Side chains at the interface of a minibinder and a PepSY domain

An exposed strand edge poses a mixed chemical problem. Its backbone needs hydrogen-bond partners in a precise geometry, while the side chains around it, here hydroxyl, hydrocarbon and charged groups, each need a suitable neighbor. Our target, a PepSY domain-containing protein from Acinetobacter, presents such an edge to an 84-residue minibinder.

Target sequence: MKKLGMLLLMLSSATVIQAEITTESIQTADRQTVAIGDRLEDMQNRMQASPIKMTSYSIPEKGLPATLAVDYTYEIANMQYVITVVDDHVSKIKTENLDGLRK

Starting binder: SPIRRLFEEYMLLVIAVIMHLMEEYGYEFDPKLIERVKEIIKKGMDPNTSDEEHKKLQRELYEVLKRIIRESGIVIRVTVEFRQ

Predicted starting complex, target first:
Amino acid sequence: MKKLGMLLLMLSSATVIQAEITTESIQTADRQTVAIGDRLEDMQNRMQASPIKMTSYSIPEKGLPATLAVDYTYEIANMQYVITVVDDHVSKIKTENLDGLRK
Amino acid sequence: SPIRRLFEEYMLLVIAVIMHLMEEYGYEFDPKLIERVKEIIKKGMDPNTSDEEHKKLQRELYEVLKRIIRESGIVIRVTVEFRQ
Repeated sequence: MKKLGMLLLMLSSATVIQAEITTESIQTADRQTVAIGDRLEDMQNRMQASPIKMTSYSIPEKGLPATLAVDYTYEIANMQYVITVVDDHVSKIKTENLDGLRK
Repeated sequence: SPIRRLFEEYMLLVIAVIMHLMEEYGYEFDPKLIERVKEIIKKGMDPNTSDEEHKKLQRELYEVLKRIIRESGIVIRVTVEFRQ
């Protein structure tokens, strides 16, 4: 009885918790694709929105010079996109539905 | 123009990185680098600057950021927020 009730509660809590999702590509409002490997200029043109913030940071590498990364954060409708650019190319894309976090 | 706005956002990020390094680390930049940043900003703020030129200037600012990170050897994380 208590074990089944705790399992249901844990499942309910897991279904309410929204997490950042790492993906290989996203579709823009104009049905264009932004994907890992895209050039920065192409990503910016396809997003057709201004980021709400940008973060520049160095990524240390053992025995190598630090790598510059720039995260572009977009909020479009109820979705947040964090697009990481390294060496003029998209290297990572994270998405998150903001409705679950703002409620 | 969206392209002009993207240049201005990059410009603000570069300025924020420069100010952060000077204020937090006492870092002294090569005067030639600072003059290059001033020249890029002057060109980008010209009302007649084309979208093509703004794209070029944005790439130049990105190369400046890479140079700053590489030459300073300082591990940074600098965020600029736009439009609240």

All structures and binding effects described here are inferred by computation, and none has been measured.

In the starting model, binder residues 76 to 82 run alongside target residues 52 to 58, pairing backbone to backbone. The binder's first helix covers target Pro51, Met54 and Ser56, and its third helix meets target Glu41, Gln44 and Leu68. Every replacement is made in the binder, and each design is built from and compared with the working design, the best so far.

The replacement R77K is predicted to leave binding about the same. Lysine lies against target Thr55 and Tyr57, as arginine does from this position on the binder strand. Both offer a long hydrocarbon stem with a positive tip, so the exchange is chemically mild. The working design keeps Arg77.

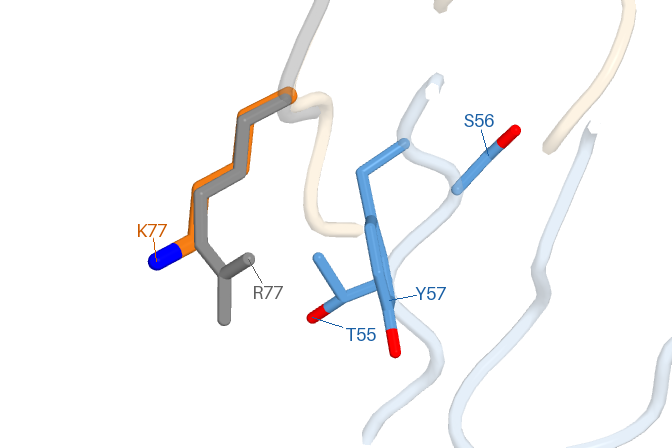
R77K beside target Thr55, Ser56 and Tyr57, with the old side chain in gray, the new one in orange and target residues in blue. Dashes in these pictures mark polar contacts in a single prediction; only those that persist from model to model count as bonds in the text.

R77E reverses the charge, again with no appreciable predicted effect. Glutamate also rests on target Thr55 and Tyr57, which suggests that this contact depends more on the stem than on the charge at its end. Arg77 stays.

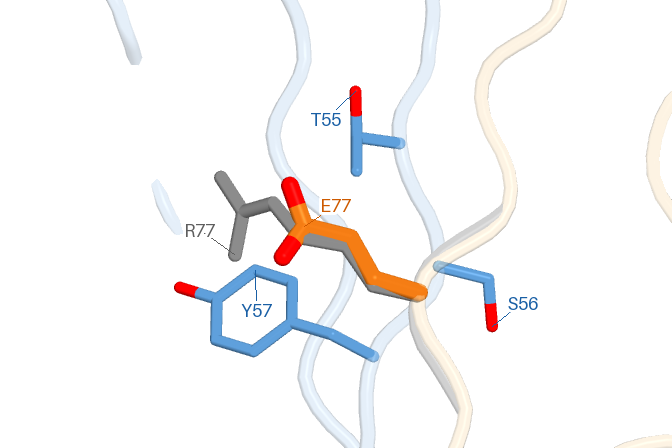
R77E beside target Thr55, Ser56 and Tyr57.

In the third helix, I69W is expected to make little difference to affinity. Isoleucine only grazes target Ser58, Ala66 and Leu68, whereas tryptophan lies against target Ser56, Tyr57 and Leu68 and hydrogen-bonds to Ser56. However, binder Ile76 loses its backbone hydrogen bonds to target Ser58. The changes may cancel, and the replacement is not kept.

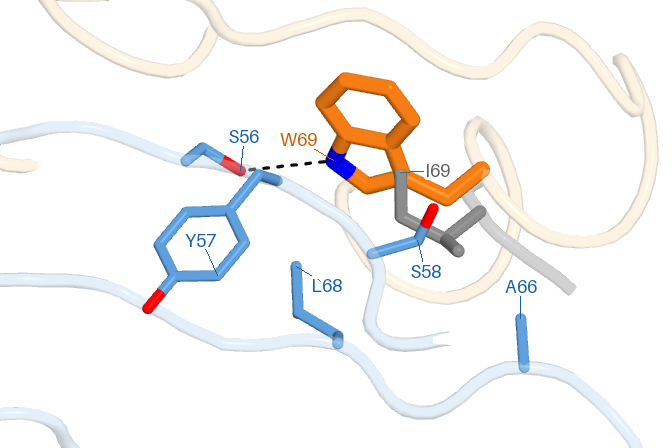
I69W among target Ser56, Tyr57, Ser58, Ala66 and Leu68.

A design combining V17T, L65R and T79Y gives a large predicted loss. Beforehand, binder Val17 just reaches target Ser56, binder Leu65 contacts target Leu68, and binder Thr79 lies against target Lys53 and hydrogen-bonds to target Thr55. The new complex cannot be modelled reliably, so its contacts are unknown. Placing a charge against leucine could be costly, but the effects of the three replacements cannot be separated. All are dropped.

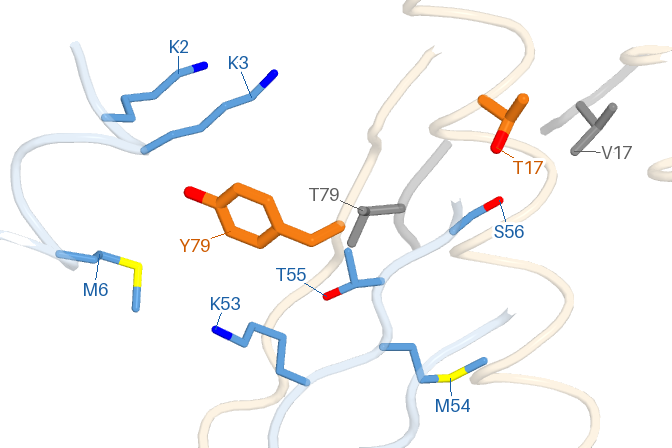
T79Y and V17T, with target residues including Lys53, Met54, Thr55 and Ser56.

With I74L, in the loop before the binder strand, predicted binding is essentially unchanged. Isoleucine hardly meets target Ser58. With leucine, the backbone at position 74 hydrogen-bonds to that serine, while binder Ile76 gives up a bond to it. This looks like an even trade, and Ile74 remains.

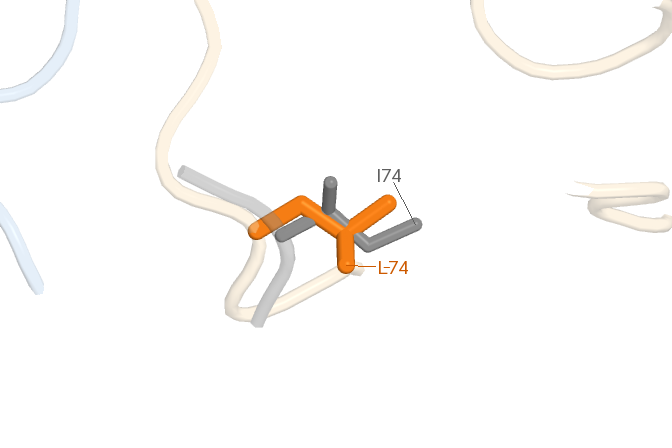
I74L, with no target residue near enough to be drawn.

E81L, on the binder strand, brings neither a predicted gain nor a loss. Leucine leans on target Lys53 as glutamate does. Although glutamate and lysine carry opposite charges, they form no salt bridge in the model, which may be why the charge is dispensable. The working design is unchanged.

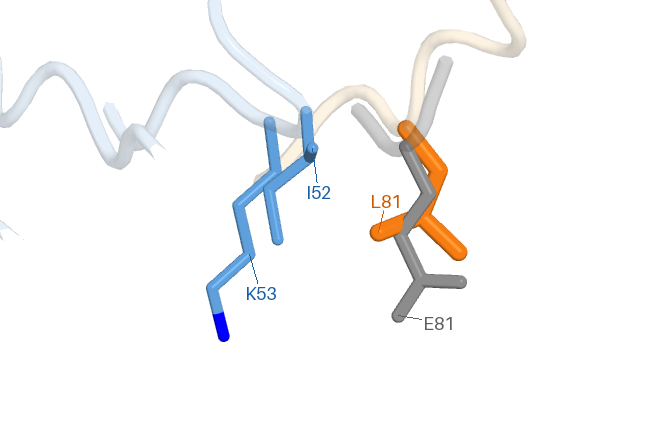
E81L next to target Ile52 and Lys53.

Shortening the same side chain with E81S is also expected to leave affinity level. Serine only brushes target Ile52 and Lys53, and elsewhere binder Tyr62 adds a hydrogen bond to target Asp87. Even the packing at position 81 appears to contribute little. Glu81 is retained.

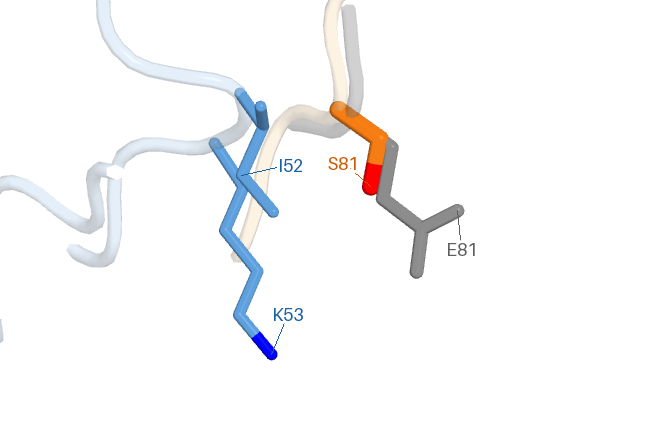
E81S next to target Ile52 and Lys53.

V17Y, in the first helix, is predicted to weaken binding. Tyrosine makes fuller contact with target Ser56 than valine does, and binder Val75 now meets target Ser58, but binder Ile76 loses its backbone hydrogen bonds to that residue. The ring may disturb the end of the strand pairing without the compensation that tryptophan seems to supply at position 69. Val17 stays.

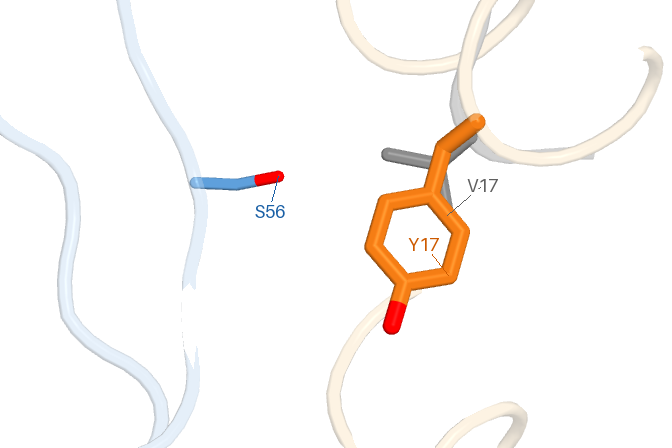
V17Y near target Ser56.

L65A, in the third helix, yields a predicted gain. Leucine sits against target Leu68, which alanine scarcely reaches. Meanwhile binder Leu13 gains contact with target Val70, and binder Tyr62 adds a hydrogen bond to target Asp87. Less bulk may let the helices settle more comfortably, but the same additions accompany the neutral R77K, so the contacts do not fully explain the result. This becomes the working design.

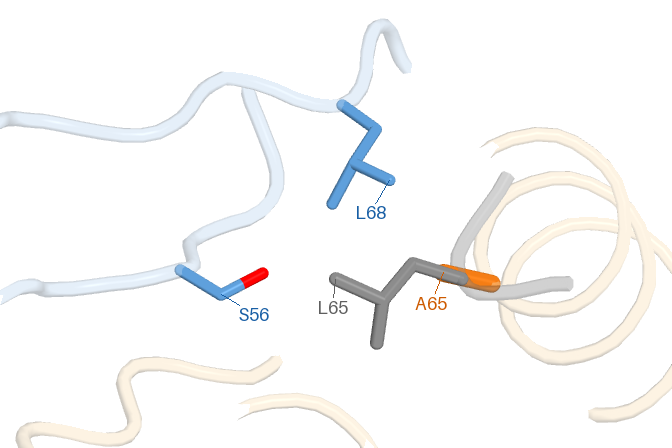
L65A with target Ser56 and Leu68.

Together, L13K, K55Y and T79Y are expected to reduce affinity sharply. In the working design, binder Leu13 nestles among target Met54, Ser56 and Val70, binder Lys55 forms a salt bridge with target Glu41, and binder Thr79 hydrogen-bonds to target Thr55. No dependable arrangement emerges for the variant. A charge in a largely nonpolar patch, or the removal of either polar interaction, could be responsible. None of the replacements is carried forward.

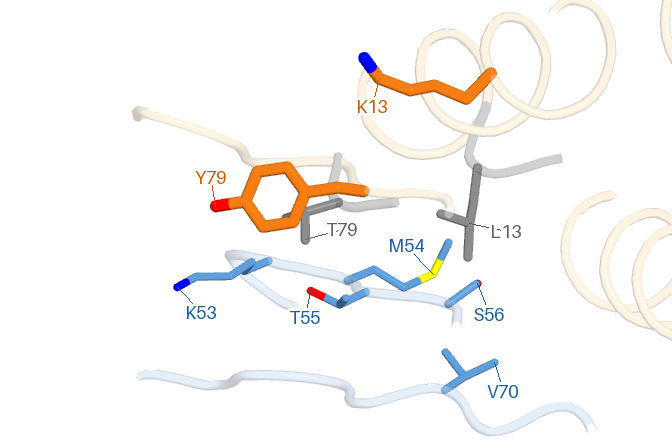
T79Y and L13K with target Lys53, Met54, Thr55, Ser56 and Val70.

The combination of E9L, L13F and Y62T is predicted to weaken binding greatly. It alters binder Glu9, which rests on target Pro51, enlarges the leucine facing target Met54 and Val70, and removes a tyrosine that contacts target Leu68 and hydrogen-bonds to target Asp87. Crowding by phenylalanine is one possible cause, but the binder's placement is too uncertain to tell. The design is set aside.

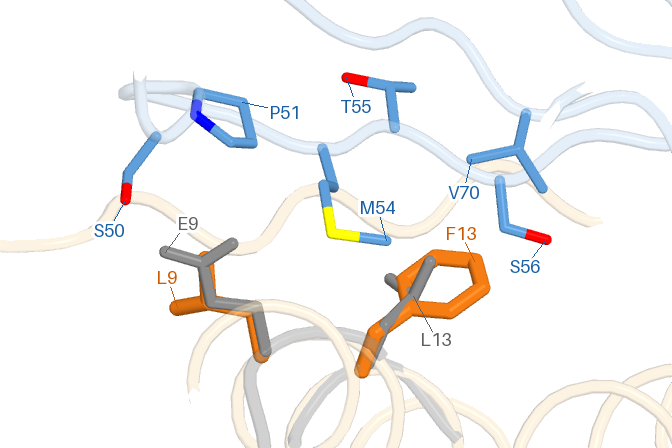
L13F and E9L with target residues including Ser50, Pro51, Met54 and Val70.

For Q58L, in the third helix, the result is a predicted loss. Binder Gln58 hydrogen-bonds to target Gln44 in the starting model, though it only skims target Leu40, Gln44 and Tyr72 in the working design. Leucine holds no lasting contact. Binder Tyr62 also loses a hydrogen bond to target Asp87, while binder Pro2 and Leu6 pick up contacts with target Gln44 and Leu40, respectively. A polar group may suit this position better, and Gln58 is kept.

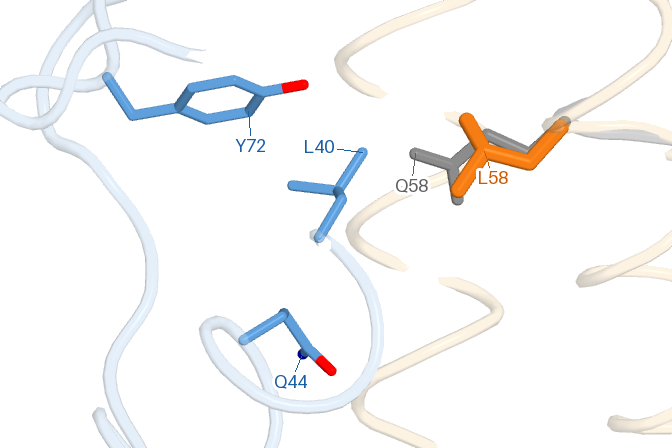
Q58L near target Leu40, Gln44 and Tyr72.

I76Y, just before the binder strand, is predicted to strengthen binding greatly. Tyrosine preserves isoleucine's contact with target Tyr57 and its backbone hydrogen bonds to target Ser58, and adds both packing and a hydrogen bond at target Ser56. A ring tipped with a hydroxyl can cover surface while satisfying a polar partner, which plausibly explains the gain. Binder Ile69 and Val75 also come against target Ser58 and Pro60, respectively, although the contacts gained with L65A lapse. Tyr76 joins Ala65 in the working design.

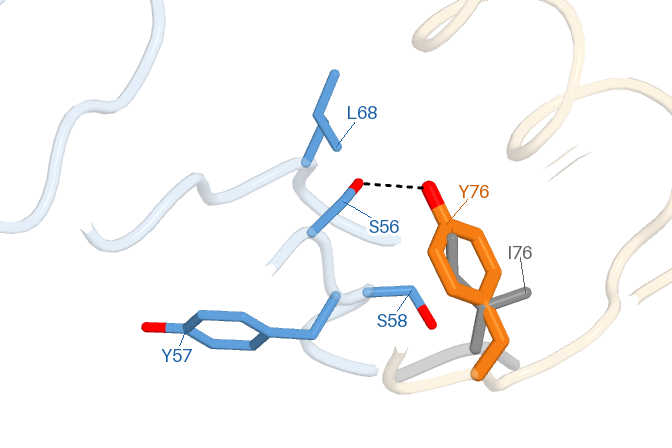
I76Y with target Ser56, Tyr57, Ser58 and Leu68.

Cutting that side chain back with Y76A produces a large predicted loss. Alanine makes only glancing contact with target Ser56, Tyr57 and Ser58, and the new contacts of binder Ile69 and Val75 disappear. Even the backbone hydrogen bonds at position 76 are gone, suggesting that a substantial side chain helps hold this loop against the target. Tyr76 stays.

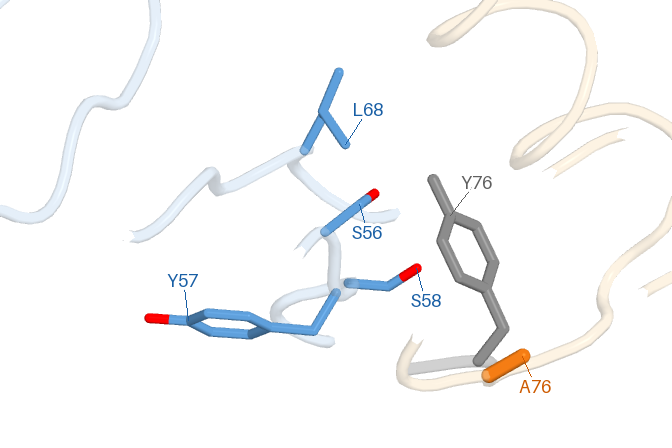
Y76A with target Ser56, Tyr57, Ser58 and Leu68.

E9R, in the first helix, leaves expected affinity much as it is. Glutamate's packing against target Pro51 gives way to a hydrogen bond from arginine to that proline's backbone. Other contacts appear, including a salt bridge between binder Arg59 and target Glu41, yet they bring no clear benefit. Either charge seems acceptable here, and Glu9 remains.

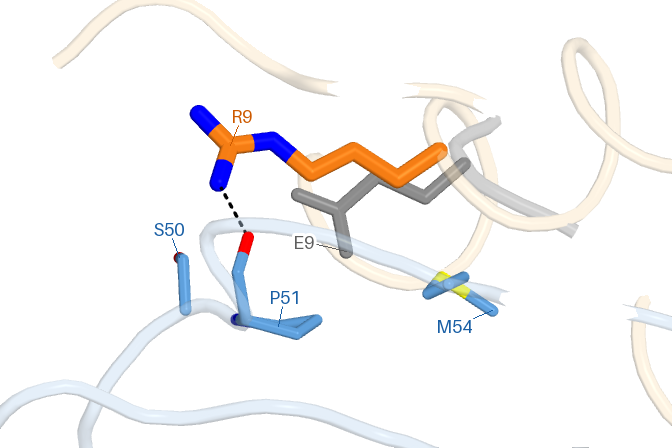
E9R near target Ser50, Pro51 and Met54.

L13V has little predicted effect on binding. Leucine at this stage spans target Met54, Thr55 and Ser56, while the shorter valine reaches only Met54. Nonpolar contact with the methionine may be enough. The working design keeps Leu13.

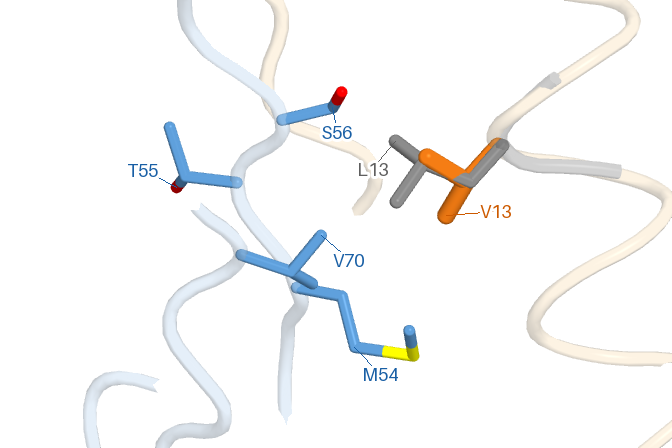
L13V with target Met54, Thr55, Ser56 and Val70.

Q58V is expected to reduce affinity. Glutamine's light touch on target Leu40, Gln44 and Tyr72 is lost, and valine finds no stable partner. Both hydrocarbon replacements thus point toward a preference for the polar amide, though such faint contacts explain little. Gln58 is retained.

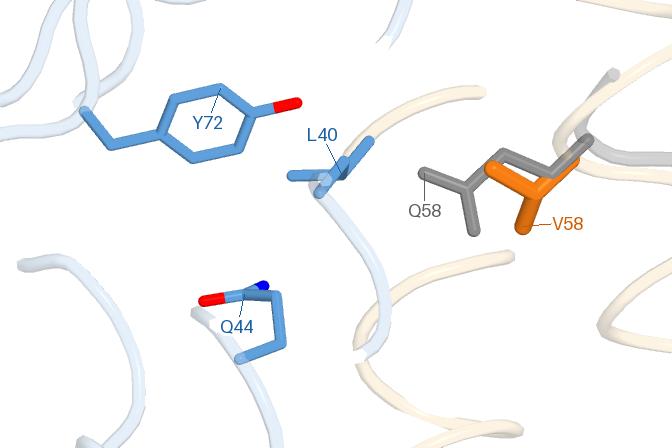
Q58V near target Leu40, Gln44 and Tyr72.

Predicted binding holds steady with E81M. Methionine takes over glutamate's contact with target Lys53, in keeping with the tolerance for leucine and serine at this position. It is not adopted.

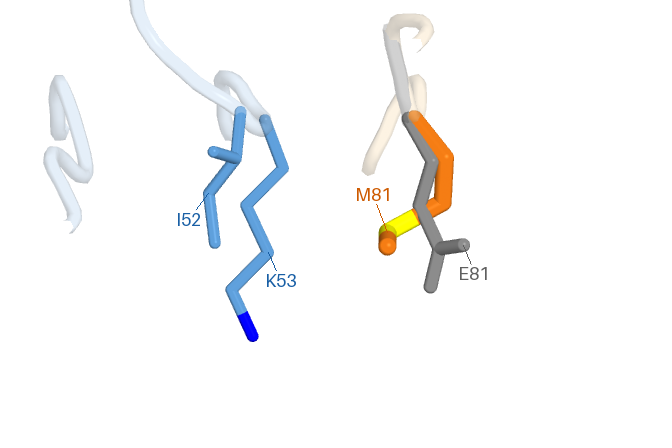
E81M next to target Ile52 and Lys53.

A design with Y62I, I69V and E81D is expected to enhance affinity. Binder Ile62 gives up tyrosine's hydrogen bond to the backbone of target Asp87 and only grazes target Leu40, Leu68 and Asp88. Binder Val69 keeps isoleucine's contacts with target Ser58, Ala66 and Leu68 and adds Thr67, while binder Asp81 largely withdraws from target Lys53. Elsewhere, binder Glu9 hydrogen-bonds to target Ser50, binder Leu13 regains target Val70, and binder Arg59 forms a salt bridge with target Glu41. A slimmer third helix may fit better, but no single replacement can be credited. All three are kept.

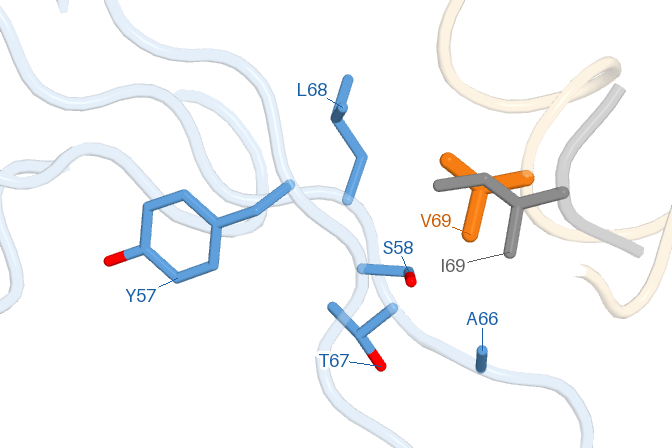
I69V among target Tyr57, Ser58, Ala66, Thr67 and Leu68.

This design, carrying Y62I, L65A, I69V, I76Y and E81D, ranks best in the series. Its interface is modelled with confidence, and it shows a large predicted gain over the start.

Final binder: SPIRRLFEEYMLLVIAVIMHLMEEYGYEFDPKLIERVKEIIKKGMDPNTSDEEHKKLQRELIEVAKRIVRESGIVYRVTVDFRQ

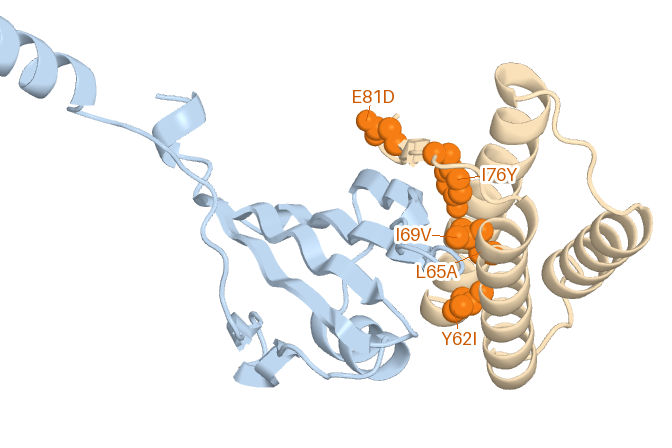
The whole final complex, with the target in pale blue, the binder in pale orange and side chains that differ from the start as orange spheres.

For this target, the predictions favor a binder whose backbone, at positions 76, 78, 80 and 82, pairs with target Ser58, Ser56, Met54 and Ile52. The clearest side-chain preference is for tyrosine at binder position 76, where it packs along the target strand and hydrogen-bonds to target Ser56. Facing target Leu68, they favor alanine over leucine at binder position 65, with modest aliphatic residues at 62 and 69 supported only as part of a combination. Leucine or valine at binder position 13 suits target Met54, and glutamine is preferred at binder position 58. Binder positions 9 and 77 accept either charge, and 81 accepts acidic, polar or nonpolar residues.

The predictions argue against alanine at binder position 76, tyrosine at 17, and leucine or valine at 58. Positive charge at binder position 13 or 65, phenylalanine at 13 and tyrosine in place of Thr79 also deserve caution, although each appears only alongside other replacements. Overall, the favored binder keeps its strand paired through to target Ser58, supports that pairing with a tyrosine, and presents compact nonpolar side chains to target Leu68.